Side-chain chemistry at an antibody interface with a Bacillus importin N-terminal domain-containing protein

A surface that mixes charged and hydrophobic side chains poses a chemical problem: a binder has to cover the oily patches without stripping water from charges that it cannot pair. The site considered here, on an importin N-terminal domain-containing protein from Bacillus, was of this kind. Its helices placed lysine, arginine and aspartate among aliphatic and aromatic residues, and a neighboring loop offered exposed backbone.

Target sequence: MLLDMKLTKKWLRLEEEDTEEDDILELLIDNAEIYIKKAVGKHYNATEENRKQAQKIALVLVTNWYDNRDLSGQVDEKVRYTIKSMVLQLQLSEETT

Starting antibody Fv: VH: QVQLQESGPGLVKPSETLSLTCTVSGFSISDADWHWVRQAPGKGLEWLGVINDFGSTEYNTPFTSRLTISVDTSKNQFSLKLSSVTAADTAVYYCAREDGYRNFHWGQGTLVTVSS VL: EIVLTQSPDFQSVTPKEKVTITCRASQSVRSFLHWYQQKPDQSPKLLIKHASTLVSGIPSRFSGSGSGTDFTLTINSLEAEDAATYYCQQRFDYPYTFGQGTKLEIK

Backbone model:
């Protein structure tokens, strides 16, 4: 898994002991990893460098969805542009090797 | 509200190319993953393929040599072309939108009959 | 390819009874298993996403559970309008796949 609950809560500045949103956070964590797997391919976590880059993308996605829950699955346009650039870089690094 | 509408010929002759268009309103074509699914009469659902918001395609294995999915961003449309059709390709064809929260929104479907 | 096997294929049910439909995946799909209702001449309607999340506007008598390979759709207190064919779908890995369907009829 790219993200765990502890890292995600630390990133979002949530208390580890506060479990009220754990079910939502688990959904966002899973959704971010699947988003990246489908966008990049099976190699998204094949190396430690790929995994760390994928982890950064995942944190951006979870933050966007956490802050914008009423967007019906949309990603903010500026965030979408950034994610697409990061995804493309990850795709190209694997396809050229 | 997001609306997906399939359009195209309802009748296609064997060996020809089945061509369908999905017109999208309410959302930009470039902010989701866009799918084609079909259902033969009296049978279950069959996933055909997807074009993602990076322009990459994935096709179900039986269709890799016959299926093309493409996007026209200027018309806010995506399309399906299925070559060399037979009677086995007679089905209701659905377009669908998959968003980042994994919601899956279906079009109304359009029946395509392959017959001489 | 991930094969989804539903059980039962068909069930005739008395109104107000509880109905349970199962879906088993040939390999783990984590929570990326979704349930649809389809009535004749209609497109599929999403009921449950992510194994257990009820879609907005769907009656609370519908619920889903499970993770990994074993999933259940439950209809508490079946109503006449629930007569339909129900499909599970996995969206974990391409190709996306559907179960063969479960047809519910009212006695």
């Amino acid at each position: 898994m790219l993200l765990d609950m502890k890292l995600t809560k630390k990133w979002l500045r949530l208390e580890e002991e506060d479990t009220e949103e754990d079910d939502i956070l688990e959904l966002l964590i899973d959704n971010a990893e699947i988003y990246i797997k489908k966008a990049v391919g099976k190699h998204y976590n094949a190396t430690e460098e790929n995994r760390k880059q994928a982890q950064k993308i995942a944190l951006v996605l979870v933050t966007n969805w956490y802050d914008n829950r009423d967007l019906s699955g949309q990603v903010d346009e500026k965030v979408r542009y950034t994610i697409k650039s990061m995804v493309l870089q990850l795709q190209l690094s694997e396809e050229t090797t | 509200q997001v609306q997906l509408q399939e359009s195209g010929p309802g009748l296609v002759k064997p060996s020809e190319t089945l061509s369908l268009t999905c017109t999208v309103s309410g959302f930009s074509i470039s902010d989701a993953d866009w799918h084609w699914v079909r259902q033969a009469p009296g049978k279950g659902l069959e996933w055909l393929g997807v074009i993602n918001d990076f322009g990459s395609t994935e096709y179900n294995t039986p269709f890799t040599s016959r299926l093309t999915i493409s996007v026209d961003t200027s018309k806010n449309q995506f399309s399906l072309k299925l070559s060399s059709v037979t009677a086995a390709d007679t089905a209701v064809y659905y377009c669908a939108r998959e968003d980042g929260y994994r919601n899956f929104h279906w079009g109304q479907g359009t029946l395509v009959t392959v017959s001489s | 390819e991930i094969v989804l096997t539903q059980s039962p294929d068909f069930q005739s049910v008395t109104p107000k009874e509880k109905v349970t439909i199962t879906c088993r995946a040939s390999q783990s799909v984590r929570s990326f298993l979704h349930w649809y209702q389809q009535k004749p001449d209609q497109s599929p309607k999403l009921l449950i996403k992510h194994a257990s999340t009820l879609v907005s506007g769907i009656p609370s008598r519908f619920s889903g559970s499970g993770s990994g390979t074993d999933f259940t759709l439950t209809i508490n207190s079946l109503e006449a309008e629930d007569a339909a064919t129900y499909y599970c779908q996995q969206r974990f890995d391409y190709p996306y796949t559907f179960g063969q369907g479960t047809k519910l009829e009212i006695k």

All structures described here, and all gains and losses in binding, were computational estimates rather than measurements. Antibody residues carry the prefix H: or L: for the heavy or light chain and are numbered sequentially along each chain, while target residues have no prefix. Each mutant was compared with the parent sequence, meaning the best design up to that point.

In the starting model, CDR-H3 lay against N31, W65 and the target loop at S72 and G73. CDR-H2 met the helix carrying R80, K84 and V87, and the light chain ran along the helical stretch from L27 to K38.

1. The edit H:D53I replaced a CDR-H2 aspartate that formed a salt bridge with R80. Predicted affinity decreased, and the starting design remained the parent sequence. The mutant could not be placed reliably on the target, so the isoleucine had no contacts to interpret. A plausible reading was that, in this background, nothing made up for the lost charge pair.

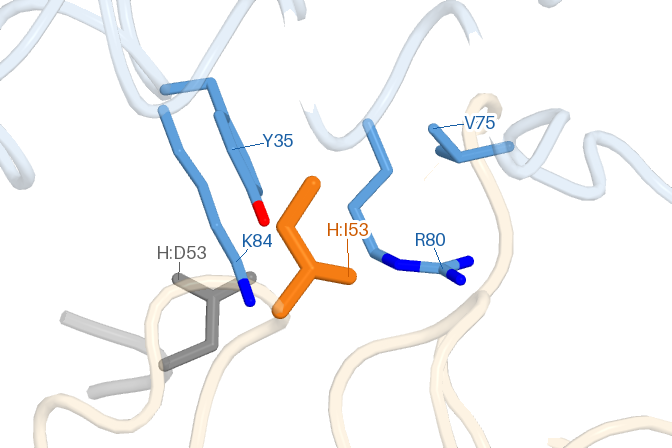
H:D53I near Y35, V75, R80 and K84, with the old side chain in gray, the new one in orange and target residues in blue. In every panel, a dashed line is a polar contact in that particular model; a bond that most other predictions lack is treated as absent in the text.

2. This mutant combined H:S30R in CDR-H1 with H:R102F in CDR-H3. The backbone of H:S30 had hydrogen-bonded to R80, while H:R102 had rested against N31 and hydrogen-bonded to it, with its positive charge close to that of K38. The mutant ranked better and became the parent sequence. H:F102 lay across L27, D30, N31 and I34, and L:H50 gained packing and a hydrogen bond with D30, although H:Y101 lost its hydrogen bond to the N68 backbone and L:F92 left I34. Because H:R30 merely sat near the like charge of K84, the likelier source of the gain was the phenylalanine, which removed a repulsion and covered more of the helix. The pairing left that unproven.

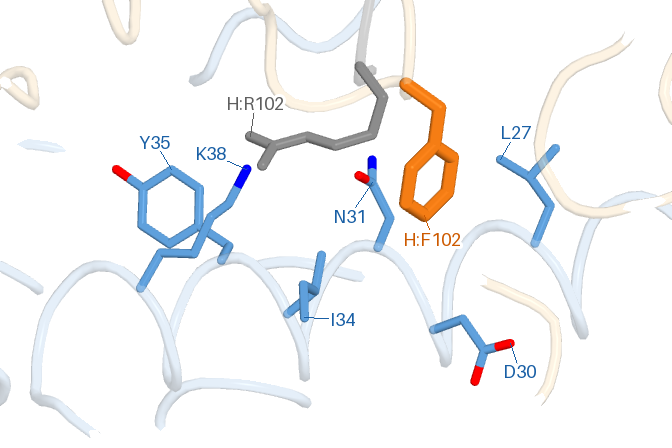
H:R102F with L27, D30, N31, I34, Y35 and K38 of the target.

3. H:R97T and L:D93Q were made together. H:R97, at the base of CDR-H3, had only grazed Q74, whereas L:D93 in CDR-L3 had formed a salt bridge with K37. The mutant was far inferior by the score and was set aside. No dependable model of the complex emerged. Glutamine could not preserve the charge pair with K37, and the arginine may have helped to shape CDR-H3, so either edit could have been responsible.

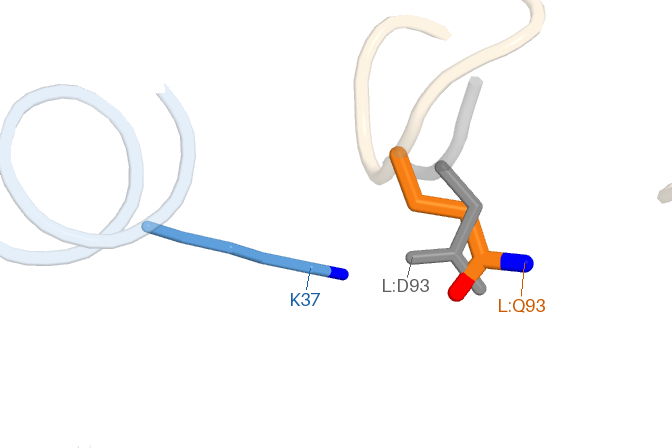
L:D93Q beside K37, with the mutant laid onto the pose of the parent sequence.

4. The edits H:Y101P and L:F32Y altered two aromatic residues. H:Y101 had packed against L27, S72 and G73, and L:F32 in CDR-L1 against D30 and I34. This mutant was predicted to bind more weakly, so neither edit was kept. The antibody shifted on the target: the proline touched N31 and W65, and L:Y32 added packing and hydrogen bonds with N31. Meanwhile, the hydrogen bonds from the H:G100 backbone to N31 and from L:H50 to D30 disappeared. Proline restricts the backbone and may have reshaped CDR-H3, but the new tyrosine could also have driven the shift.

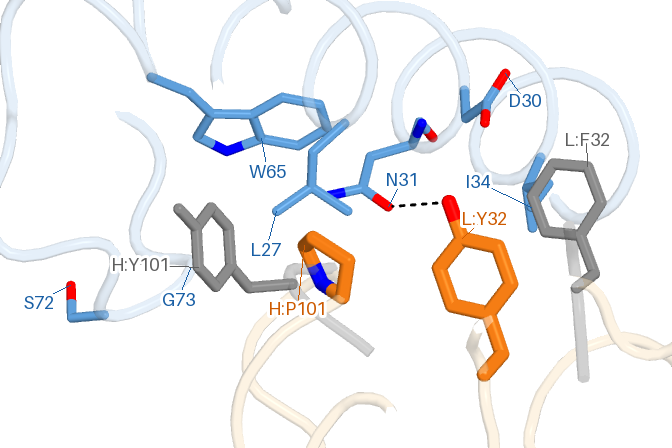
H:Y101P and L:F32Y among L27, D30, N31, I34, W65, S72 and G73.

5. L:R30Q and L:D93S each exchanged a light-chain charge for a neutral polar group. L:R30 in CDR-L1 had formed salt bridges with the target's D30 and E33, and L:D93 had paired with K37. Predicted affinity decreased sharply, and the parent sequence stood. The binding arrangement was too uncertain to read. Glutamine and serine can form hydrogen bonds, but they probably could not replace the attraction between opposite charges along this helix.

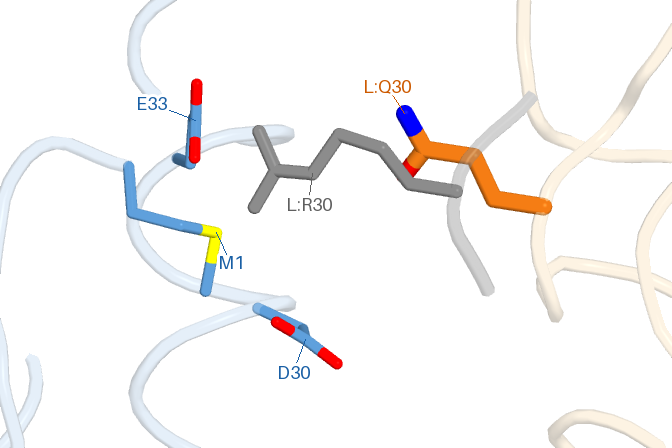
L:R30Q with the target's M1, D30 and E33.

6. H:E98R reversed the charge of a CDR-H3 glutamate that formed a salt bridge with K38. The mutant ranked far worse and was dropped. It gave no trustworthy pose, but the chemistry suggested a reason: attraction to the lysine would have become repulsion, with a longer side chain to accommodate as well.

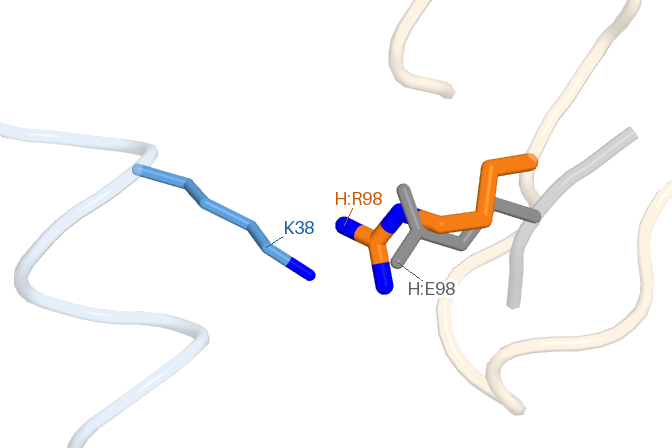
H:E98R next to K38.

7. Two CDR-L1 edits, L:R30S and L:F32L, shortened the arginine that paired with D30 and E33 and replaced the ring that covered D30 and I34. The result was inferior to the parent sequence by the score. Serine made no lasting contact with the target, and leucine reached only I34. H:F102 also lost touch with I34, while H:F27 picked up S72. Lost charge pairing and thinner packing were both reasonable explanations, and this mutant could not separate them.

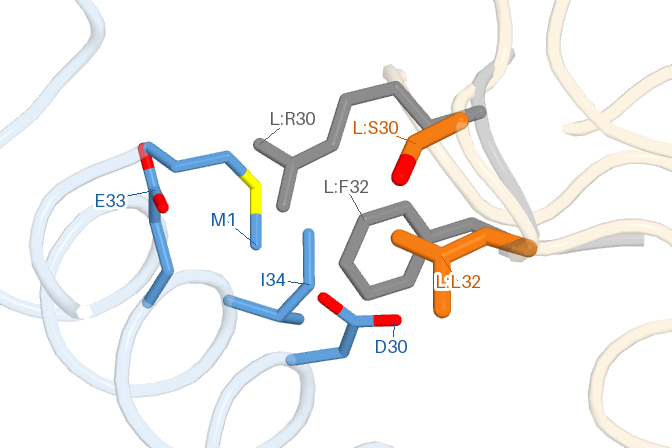
L:F32L and L:R30S with the target's M1, D30, E33 and I34.

8. H:R30I was paired with H:E98Q. The arginine had sat near the like charge of K84, and the glutamate had formed the salt bridge with K38. Binding was predicted to be much weaker, and the parent sequence was retained. H:I30 made a backbone hydrogen bond to R80, as the original serine had, but H:Q98 held no stable contact. New contacts from H:F27 to S72, H:D31 to Q74 and H:D53 to Y35 did not compensate. Taken with H:E98R, this pointed to a need for the negative charge at H:98, although a cost from H:R30I could not be excluded.

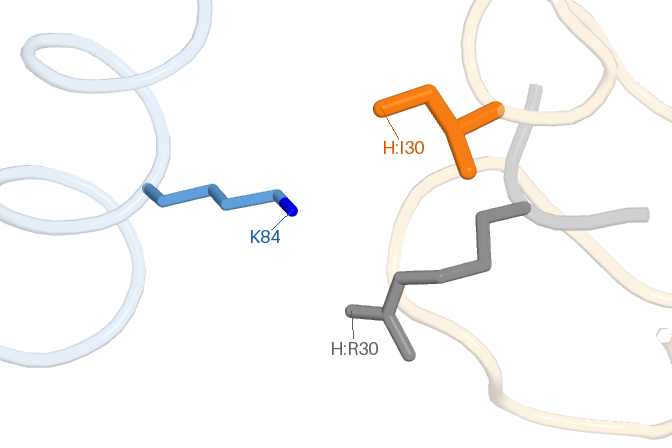
H:R30I near K84.

9. L:F32Y was combined here with L:H50R in CDR-L2. The phenylalanine had packed against D30 and I34, and the histidine had lain against L27 and D30, hydrogen-bonding to the latter. The mutant ranked worse and was not carried forward. L:Y32 kept the packing and added a hydrogen bond to D30, while L:R50 touched L27 and formed a salt bridge with D30. H:F102 lost its contact with I34. These mostly favorable-looking contacts did not explain the result well, though new polar pairs can fail to repay the cost of shedding their water.

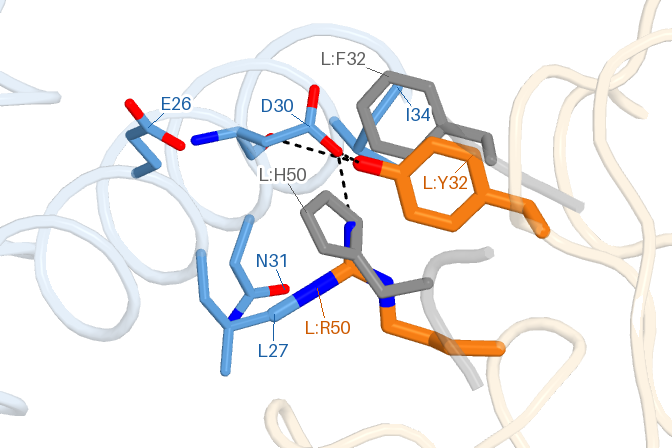
L:F32Y and L:H50R with E26, L27, D30, N31 and I34.

10. L:F32Y alone added a hydroxyl to the ring that lay on D30 and I34. Predicted affinity decreased, so phenylalanine stayed. The tyrosine hydrogen-bonded to N31 and kept I34, but the pose moved. H:F102 lost N31 and I34, and L:H50 lost its hydrogen bond to D30, although L:F92 regained I34. Accommodating the hydroxyl seemed to disturb neighboring contacts, which could also have contributed to the outcomes of mutants 4 and 9.

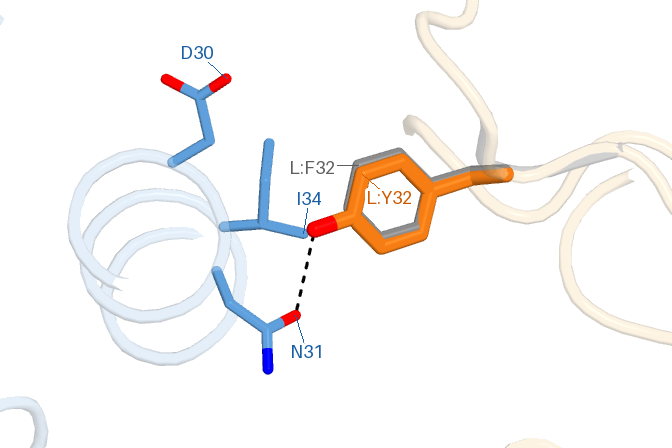
L:F32Y with D30, N31 and I34, with the parent antibody laid onto the mutant's pose.

11. H:D53I was made again, now in a parent sequence carrying H:S30R and H:R102F. The aspartate still formed its salt bridge with R80. The mutant was predicted to bind far more tightly and became the new parent sequence. Isoleucine nestled against Y35, V75 and R80. Around it, H:D31 gained a backbone-to-backbone hydrogen bond with V75, H:F54 traded A39 for I83, and H:R97 hydrogen-bonded to the S72 backbone. H:Y101 gave up S72 and H:F102 gave up I34, so losing the latter contact was not in itself decisive. A branched hydrophobic side chain apparently suited the patch formed by tyrosine, valine and the arginine's aliphatic stem. Since the same edit had ranked worse in mutant 1, its benefit depended on one or both of the earlier edits, perhaps because they steadied the interface enough to make the salt bridge dispensable.

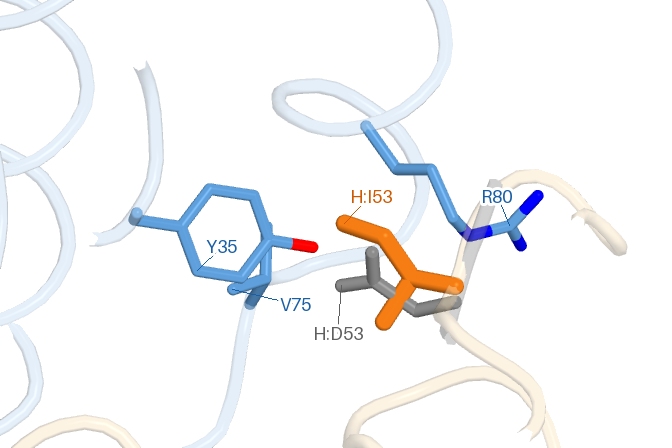
H:D53I with Y35, V75 and R80, with the earlier antibody laid onto the mutant's pose.

12. H:F54G removed the CDR-H2 ring that rested on I83, K84 and V87, and H:F102Y added a hydroxyl to the ring on L27, D30 and N31. This mutant ranked far worse than the new parent sequence. Its position on the target could not be modelled with confidence. Glycine would have uncovered a hydrophobic patch and loosened the loop, which seemed the likelier cause, but the tyrosine's share was unknown.

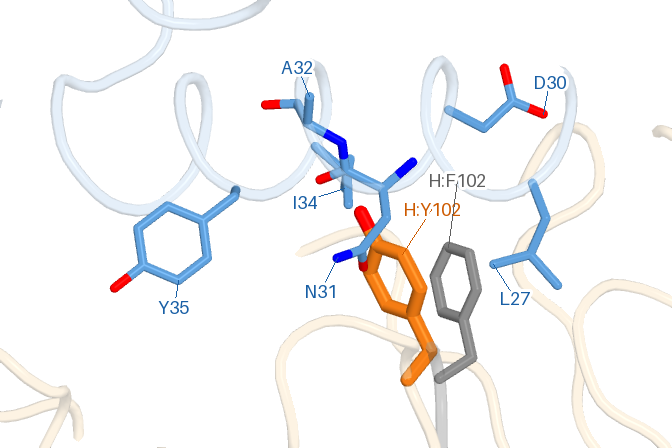
H:F102Y near L27, D30, N31, I34 and Y35, with the mutant laid onto the pose of the parent sequence.

13. H:D33S trimmed a CDR-H1 aspartate that packed against Y35. A large decrease in predicted affinity followed, and the aspartate was kept. Serine had no persistent target contact, and the effects spread along the loop. H:R30 lost the backbone hydrogen bond to R80 that it made in the parent sequence, and H:D31 lost its packing on Q74 and its backbone bond with V75. Contacts gained from H:F54 to A39 and from H:N103 to the L71 backbone were not enough. The aspartate probably helped to hold CDR-H1 in position.

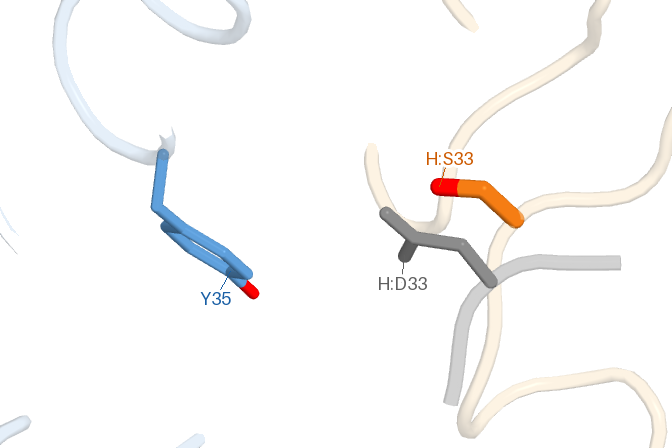
H:D33S beside Y35.

14. H:E98W put a bulky indole in place of the glutamate, which in this parent sequence only brushed K38. By the score the mutant was far inferior, and it was discarded. No reliable pose was obtained, and so slight a contact hardly accounted for the loss. As arginine and glutamine had also appeared in poorly ranked mutants, the glutamate may have balanced nearby positive charge or supported CDR-H3 even without a close salt bridge.

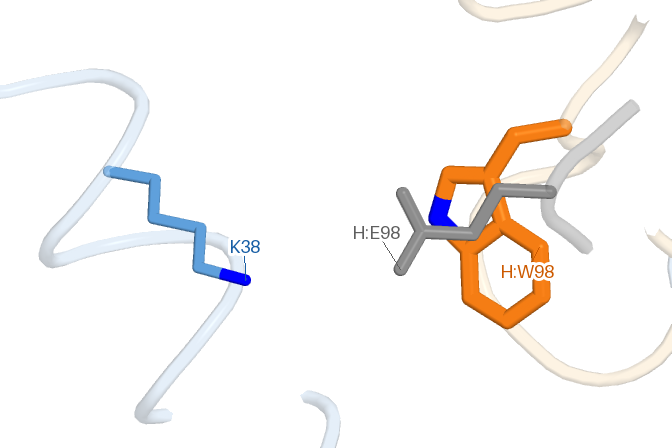
H:E98W next to K38.

15. H:D99Q and L:D93W replaced two aspartates. H:D99 in CDR-H3 had made only glancing contact with N31 and S72, while L:D93 had paired with K37. The mutant was predicted to bind much more weakly, leaving the parent sequence unchanged. In a shifted pose, glutamine lay along S72, G73 and Q74, and tryptophan against K37, K38 and K42. However, the backbone bonds from H:R30 to R80 and from H:D31 to V75 were lost, as was the packing of H:I53 on V75. The added surface contact apparently could not offset these losses and the missing salt bridge.

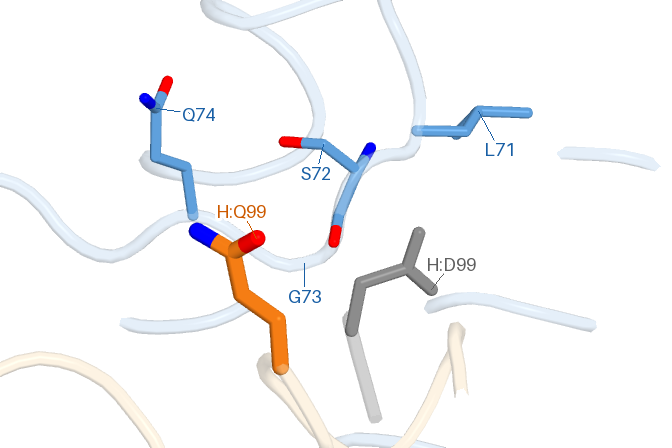
H:D99Q with L71, S72, G73 and Q74.

16. L:D93K reversed the charge of the aspartate that formed the salt bridge with K37. It ranked worse and was not adopted. The new lysine only skimmed K38, and the salt bridge was gone. This single edit supported what the paired glutamine, serine and tryptophan edits had suggested, that an acid suited the position facing these target lysines.

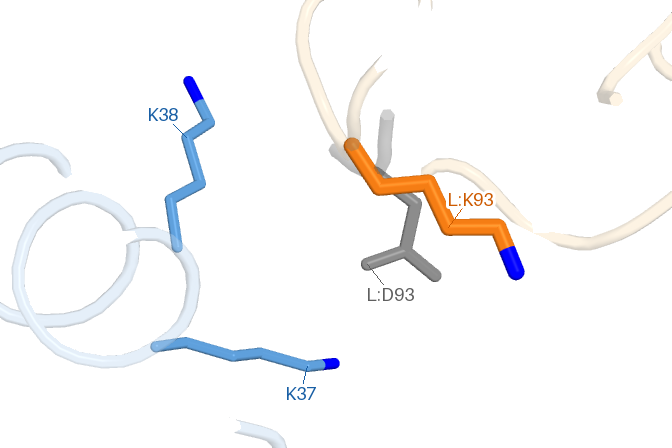
L:D93K near K37 and K38.

The best design overall was mutant 11, which carried H:S30R, H:D53I and H:R102F with an unchanged light chain. It ranked far better than the start, and its interface was predicted with confidence.

Final antibody Fv: VH: QVQLQESGPGLVKPSETLSLTCTVSGFSIRDADWHWVRQAPGKGLEWLGVINIFGSTEYNTPFTSRLTISVDTSKNQFSLKLSSVTAADTAVYYCAREDGYFNFHWGQGTLVTVSS VL: EIVLTQSPDFQSVTPKEKVTITCRASQSVRSFLHWYQQKPDQSPKLLIKHASTLVSGIPSRFSGSGSGTDFTLTINSLEAEDAATYYCQQRFDYPYTFGQGTKLEIK

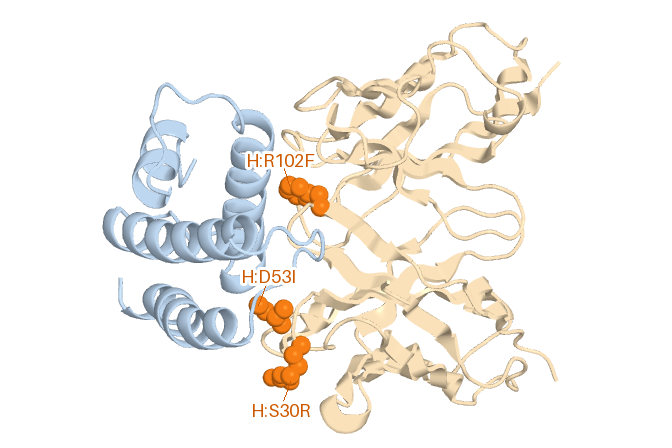
The whole final complex, with the target in pale blue, the antibody in pale orange and the side chains that differ from the start as orange spheres.

Against this target, the predictions favored hydrophobic packing from the heavy chain: isoleucine at H:53 against Y35, V75 and R80, phenylalanine at H:54 against I83, K84 and V87, and phenylalanine at H:102 against L27, D30 and N31. The isoleucine was favored only once H:R30 and H:F102 were present. In the final model, H:Y101 covered I24, L28, W65 and G73, and the CDR-H1 backbone bonded to V75 and R80, apparently supported by aspartate at H:33. Along the helix from L27 to K38, the preferred design kept phenylalanine at L:32 and histidine at L:50, together with complementary charges: aspartate at L:93 for K37, glutamate at H:98 near K38 and, on the evidence of paired edits only, arginine at L:30.

The predictions argued against removing or reversing those acids, adding a hydroxyl at L:32 and, less certainly, placing glycine at H:54 or proline at H:101. They also disfavored mutants that gained a local contact while shifting the pose and breaking neighboring hydrogen bonds.